# Mutating a minibinder against methylmalonyl-CoA epimerase

The starting design was an 82-residue helical minibinder that laid two helices against its target, eukaryotic mitochondrial methylmalonyl-CoA epimerase. All structures and binding outcomes here were computed rather than measured.

Target sequence: MAFRLFTSKISRAAVLPLSWRSVTNSPGIQEKLWKLGKLNHVAIAVPDLDQASKMYRNILGADVSDVQDLPEHGVSTIFVNLGNTKLELLHPLGENSPIAGFLKKKTDGGIHHICIEVDDIKEAMKDLQKHNIRALNPEPKIGAHGKPVVFLHPKDCGGVLVEMEQA

Starting design: GFEDLSEEQQKLIDEGWNEVFNLMLNLIEKGLADEEFDKKSQEYFIKLNKAKKEGDLEKFLKYYDEFVEYQKKVFEERKKNQ

On binder helix 1, Phe21, Met24 and Ile28 gathered around target Leu136, while Leu25 met target Leu161. On helix 2, Asp38 formed a salt bridge with target Arg134, and Phe45 rested against target Pro138. This design was the first reference, the running best against which a trial was compared.

## Trial 1: Leu25→Gln + Ile28→Asn + Phe45→Asn

These mutations were predicted to diminish binding greatly. Polar amides replaced hydrophobic side chains that had covered target Leu161, Leu136, Pro154 and Pro138, and no reliable complex emerged. Lost hydrophobic packing was a plausible cause, but no single mutation could be blamed.

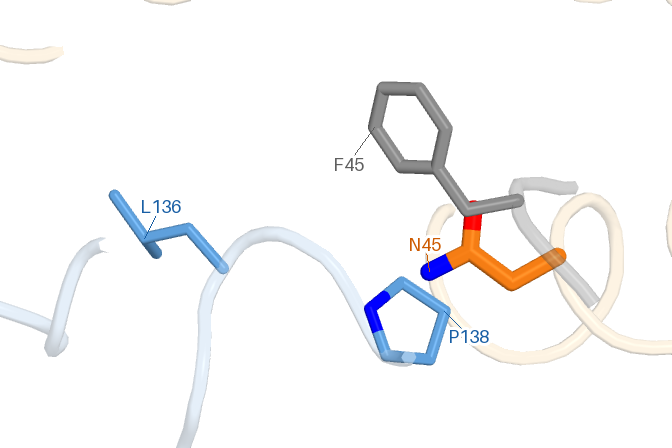
Phe45→Asn near target Leu136 and Pro138, overlaid on the reference pose, with the old side chain gray, the new orange and target residues blue. Only one of the repeated predictions is pictured each time, with dashes for its possible hydrogen bonds; a bond that most other predictions lack is treated as absent in the text.

## Trial 2: Phe21→Gln

Glutamine at position 21 underperformed badly in silico. The phenylalanine had lain against target Leu136, Asn137 and Phe151, whereas the variant could not be placed with confidence. An amide probably suited this largely nonpolar patch poorly.

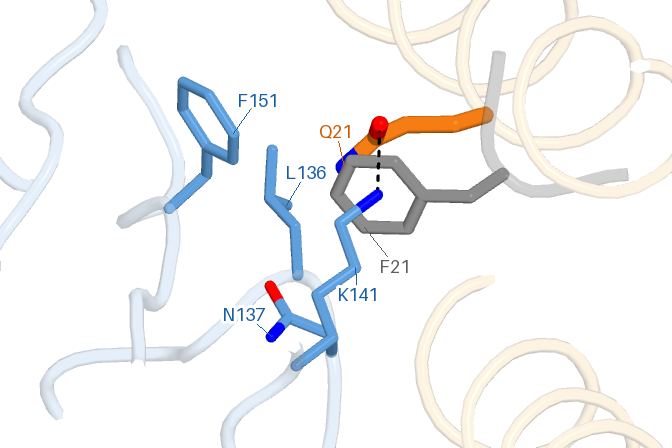
Phe21→Gln with target Leu136, Asn137, Lys141 and Phe151.

## Trial 3: Glu29→Phe

Phenylalanine at position 29 was predicted to boost binding, and this design became the reference. Glutamate had touched target Phe102 and hydrogen-bonded to His112. The ring packed against both and reached target Leu161, suggesting that the site rewarded broad nonpolar contact. Elsewhere, binder Asn18 gained a hydrogen bond to the backbone of target Glu72, and the binder's Ala33 backbone gained one to target Lys155.

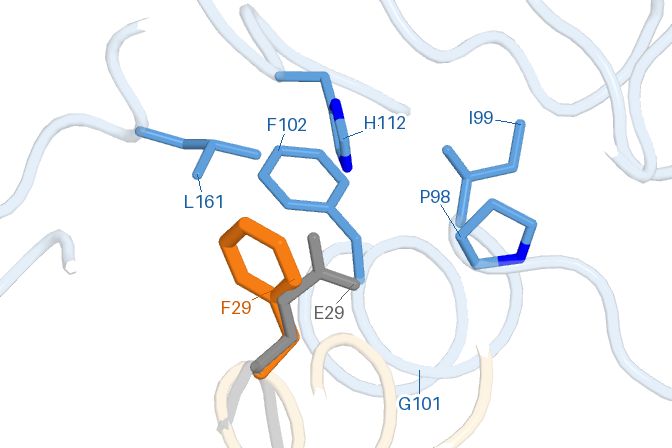
Glu29→Phe with target Phe102, His112 and Leu161.

## Trial 4: Asn49→Ala

Alanine at position 49 was predicted to be neutral and was not kept. Asparagine had only grazed target Pro138, and alanine made no consistent contact, so there was probably little to lose.

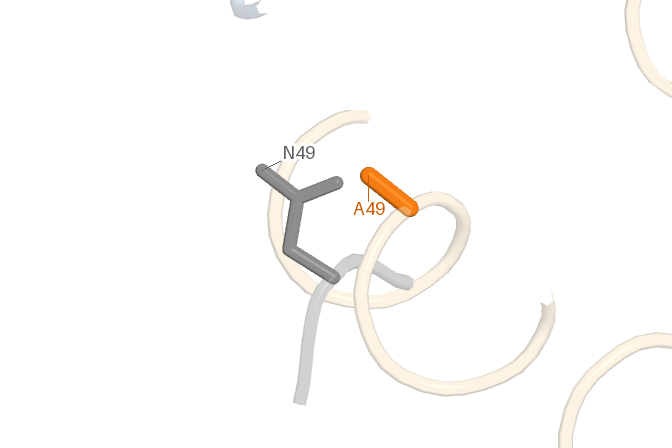
Asn49→Ala, with the old binder overlaid on the new pose and no target residue near enough to draw.

## Trial 5: Phe21→Tyr

With tyrosine at position 21, predicted binding was sharply reduced. Phenylalanine had contacted target Leu136 and Phe151, but the variant had no trustworthy placement. The added hydroxyl may have been too polar or too bulky there.

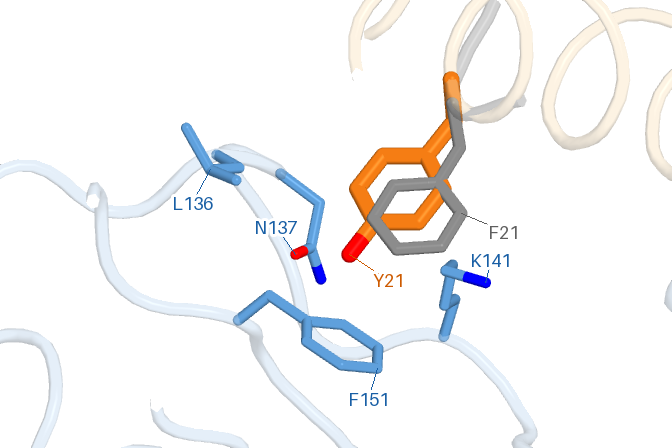
Phe21→Tyr with target Leu136, Asn137, Lys141 and Phe151.

## Trial 6: Asp14→Asn + Phe21→Ala + Phe45→Lys

This combination was predicted to bind far worse. It removed the charge paired with target Lys141, the ring against Leu136 and Phe151, and the ring lying along Leu136 to Pro138. No dependable complex resulted, and the individual effects could not be separated.

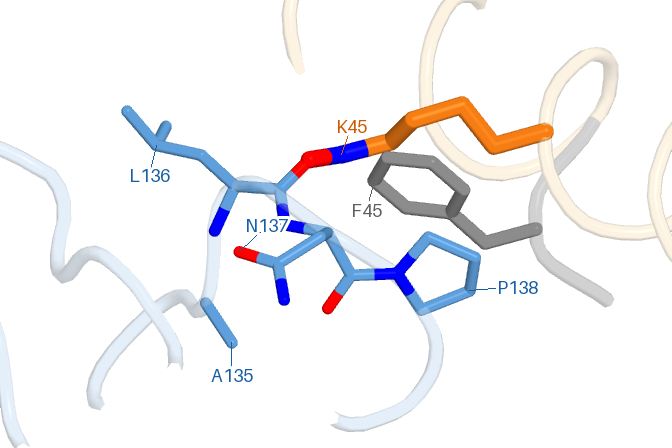
Phe45→Lys with target Ala135 through Pro138.

## Trial 7: Asp38→Met

Methionine at position 38 was predicted to be strongly deleterious. In the reference, aspartate formed salt bridges with target Arg134 and Lys155 and a hydrogen bond with His153. An uncharged thioether cannot replace that network, which may explain why the variant found no convincing pose.

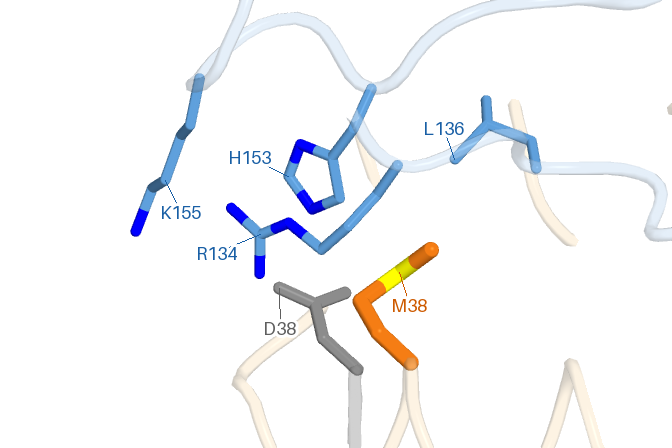
Asp38→Met with target Arg134, Leu136, His153 and Lys155.

## Trial 8: Asp38→Lys

Lysine at position 38 also underperformed severely in silico. The binder's placement became uncertain, plausibly because a positive charge now faced target Arg134 and Lys155, turning attraction into repulsion.

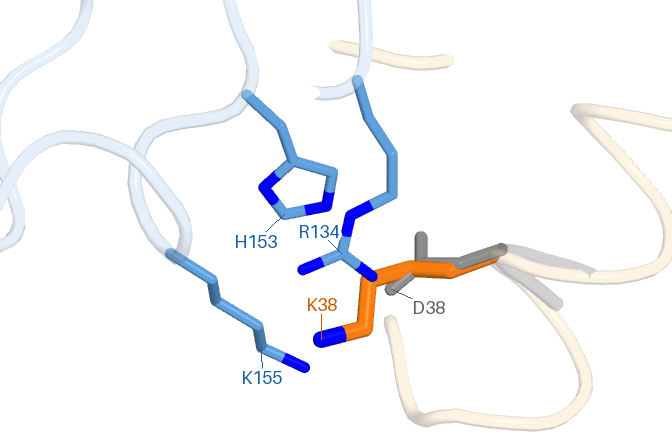
Asp38→Lys overlaid on the reference pose, with target Arg134, His153 and Lys155.

## Trial 9: Ile28→Val

Valine at position 28 was predicted to diminish binding. Isoleucine had spanned target Leu136, His153 and Pro154, while valine, one carbon smaller, reached only Pro154. Hydrophobic character without enough reach appeared insufficient.

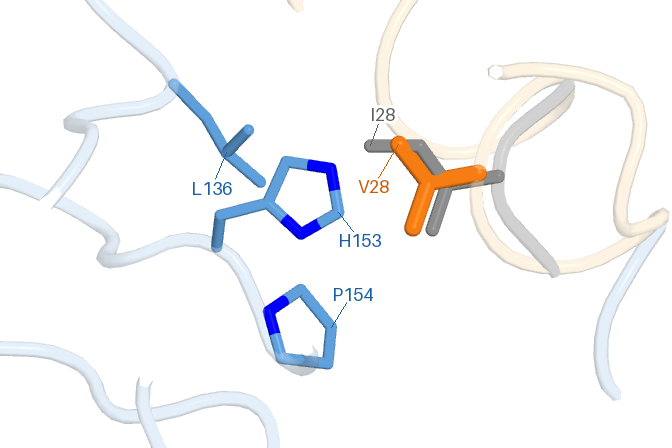
Ile28→Val with target Leu136, His153 and Pro154.

## Trial 10: Phe21→Ile + Asn22→Phe + Ile28→Met

Together, these mutations greatly reduced predicted binding. They reshaped the side chains around target Leu136 and put a ring where asparagine had hydrogen-bonded to the backbone of target Asn96. All the replacements were hydrophobic, so shape may have been at fault, but without a credible complex the cause remained open.

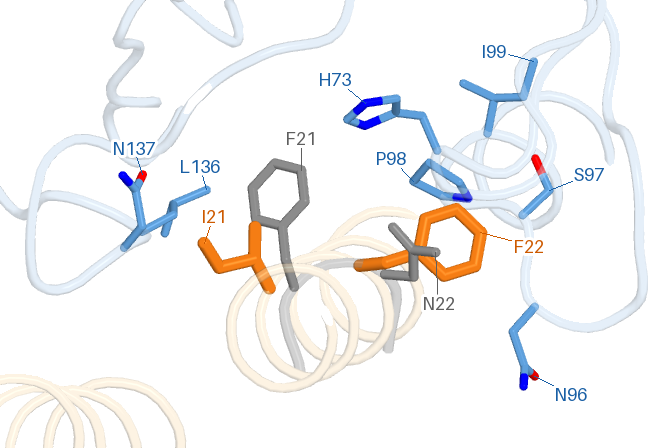
Asn22→Phe + Phe21→Ile overlaid on the reference pose, with target residues including Asn96, Pro98 and Leu136.

## Trial 11: Asn22→Ala + Lys30→Glu + Phe45→Asn

This combination outperformed the reference by a wide margin in silico and replaced it. Binder Lys30 had sat near the like charge of target Lys104; glutamate formed a salt bridge there instead. Binder Asn45 kept contact with target Pro138 and hydrogen-bonded to the Leu136 backbone. Binder Ala22 gave up the bond to target Asn96 but stayed against Pro98.

The charge reversal was an attractive explanation, although no variant isolated it. Phe45→Asn had also appeared in trial 1, a reminder that a combination's outcome need not describe each member.

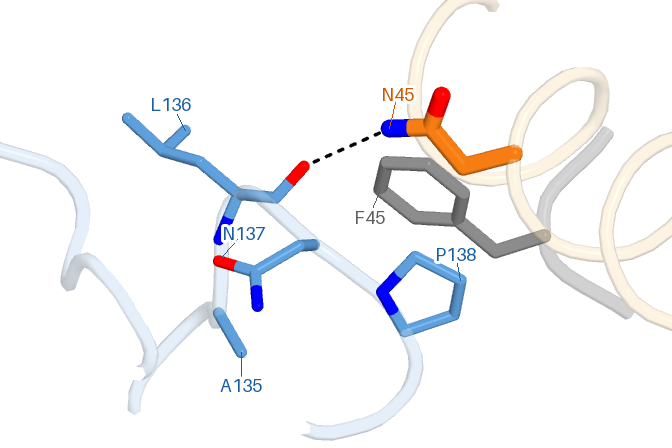
Phe45→Asn with target Ala135 through Pro138.

## Trial 12: Asp38→Phe

The design with phenylalanine at position 38 was predicted to bind much worse. The ring still touched target His153 but lost the hydrogen bond to it and the salt bridges to Arg134 and Lys155. Packing apparently could not substitute for charge pairing.

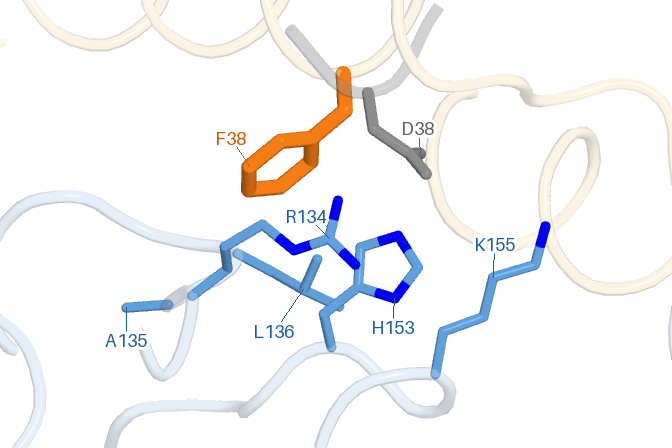
Asp38→Phe with target Arg134, His153 and Lys155.

## Trial 13: Leu25→Asp

Aspartate at position 25 was predicted to be deleterious. It traded leucine's contact with target Leu161 for contact with Pro98 and a hydrogen bond to His112. Those gains probably did not repay the cost of drawing a charge out of water into nonpolar surroundings.

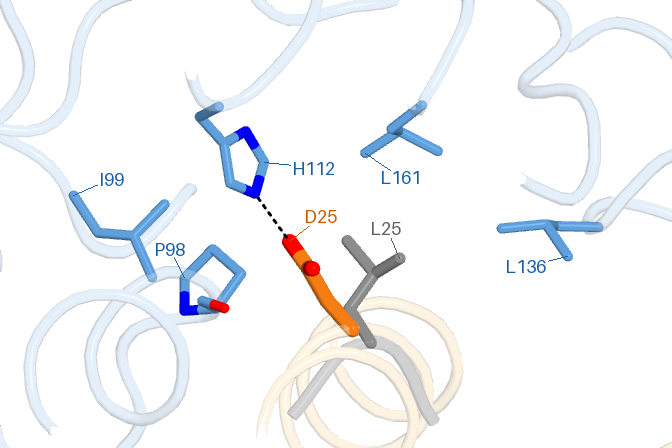
Leu25→Asp with target Pro98, His112 and Leu161.

## Trial 14: Phe29→Thr + Asp38→Gln + Asn49→Lys

This set underperformed in silico. Threonine hydrogen-bonded to the backbone of target Phe102 but no longer reached His112 or Leu161. Glutamine hydrogen-bonded to target Arg134 and His153 without salt bridges, and lysine bonded to the backbone of target Pro138. The new hydrogen bonds seemingly failed to offset the lost packing and charge, though each mutation's share was unknown.

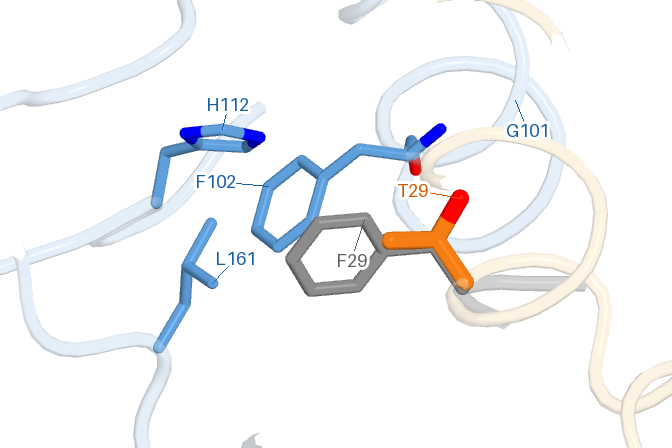
Phe29→Thr with target Gly101, Phe102, His112 and Leu161.

## Trial 15: Asp38→Pro

Proline at position 38 reduced predicted binding drastically. Of aspartate's contacts, only packing against target His153 survived, and binder Ala33 lost its bond to target Lys155. The missing carboxylate was the simplest explanation shared by all the replacements here.

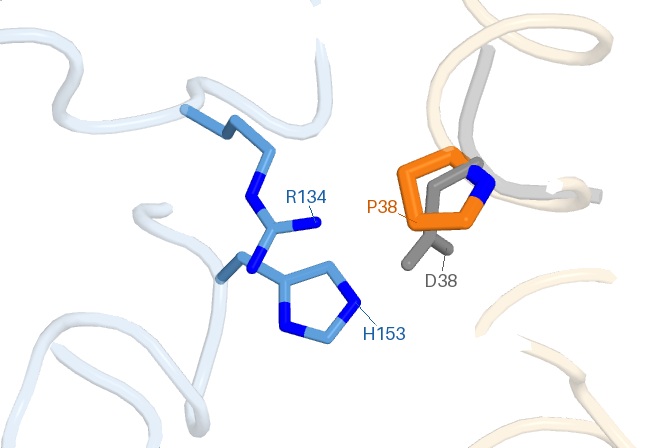
Asp38→Pro with target Arg134 and His153, the old binder overlaid on the new pose.

## Trial 16: Phe29→Leu

With leucine at position 29, the design was predicted to bind worse. Leucine kept contact with target His112 but lost Phe102 and Leu161, and binder Glu30 lost its salt bridge to target Lys104. Spanning this site seemed to require the larger ring.

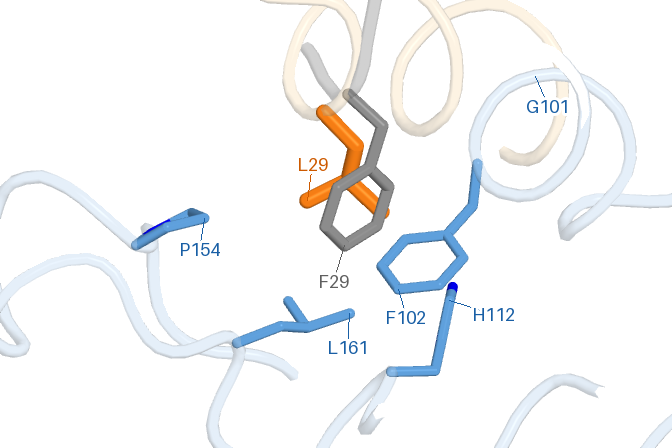
Phe29→Leu with target Phe102, His112 and Leu161.

## Trial 17: Phe21→Met

Methionine at position 21 improved predicted binding and was kept. It preserved the contacts with target Leu136 and Phe151 and added Asn137. Nearby, binder Trp17 reached target Phe151, binder Asp14 paired with target Lys141, and binder Asn18 bonded to target His73, although binder Lys53 lost its salt bridge to target Glu139. A flexible, unbranched hydrophobic chain may have let helix 1 settle more closely.

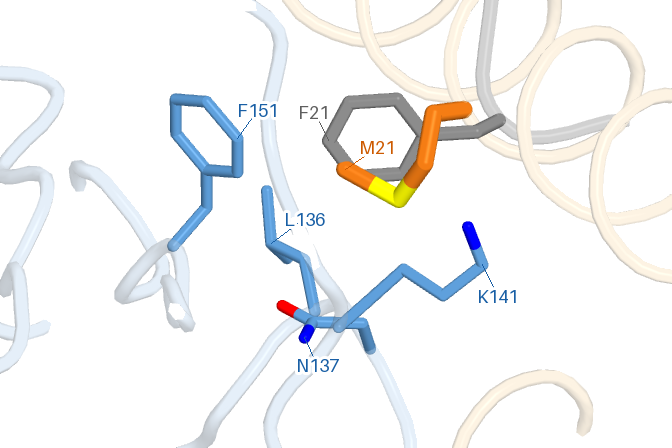
Phe21→Met with target Leu136, Asn137, Lys141 and Phe151.

## The final design

The best design came from trial 17 and carried Phe21→Met + Asn22→Ala + Glu29→Phe + Lys30→Glu + Phe45→Asn. It was predicted to bind far better than the starting design, with a confidently modelled interface.

Final sequence: GFEDLSEEQQKLIDEGWNEVMALMLNLIFEGLADEEFDKKSQEYNIKLNKAKKEGDLEKFLKYYDEFVEYQKKVFEERKKNQ

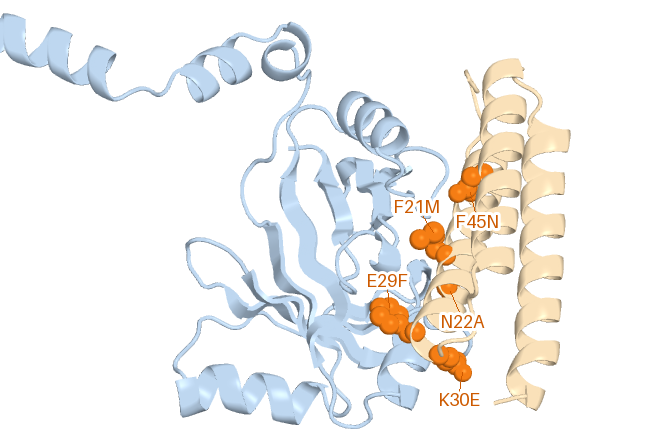
The final complex, with the target pale blue, the binder pale orange and the mutated side chains as orange spheres.

## What this target wants from a binder

The predictions favored a well-fitted hydrophobic face on binder helix 1: methionine at 21, ahead of phenylalanine, against target Leu136 and Phe151; leucine at 25 against target Leu161; isoleucine at 28 between target Leu136 and Pro154; and phenylalanine at 29 across target Phe102, His112 and Leu161.

Around that face they favored complementary charge, above all binder Asp38 beside target Arg134, His153 and Lys155. Glutamate at 30 facing target Lys104, alanine at 22 and asparagine at 45 were supported only as a group.

They disfavored polar groups at binder positions 21 and 25, smaller side chains at 28 and 29, and every tested replacement of Asp38.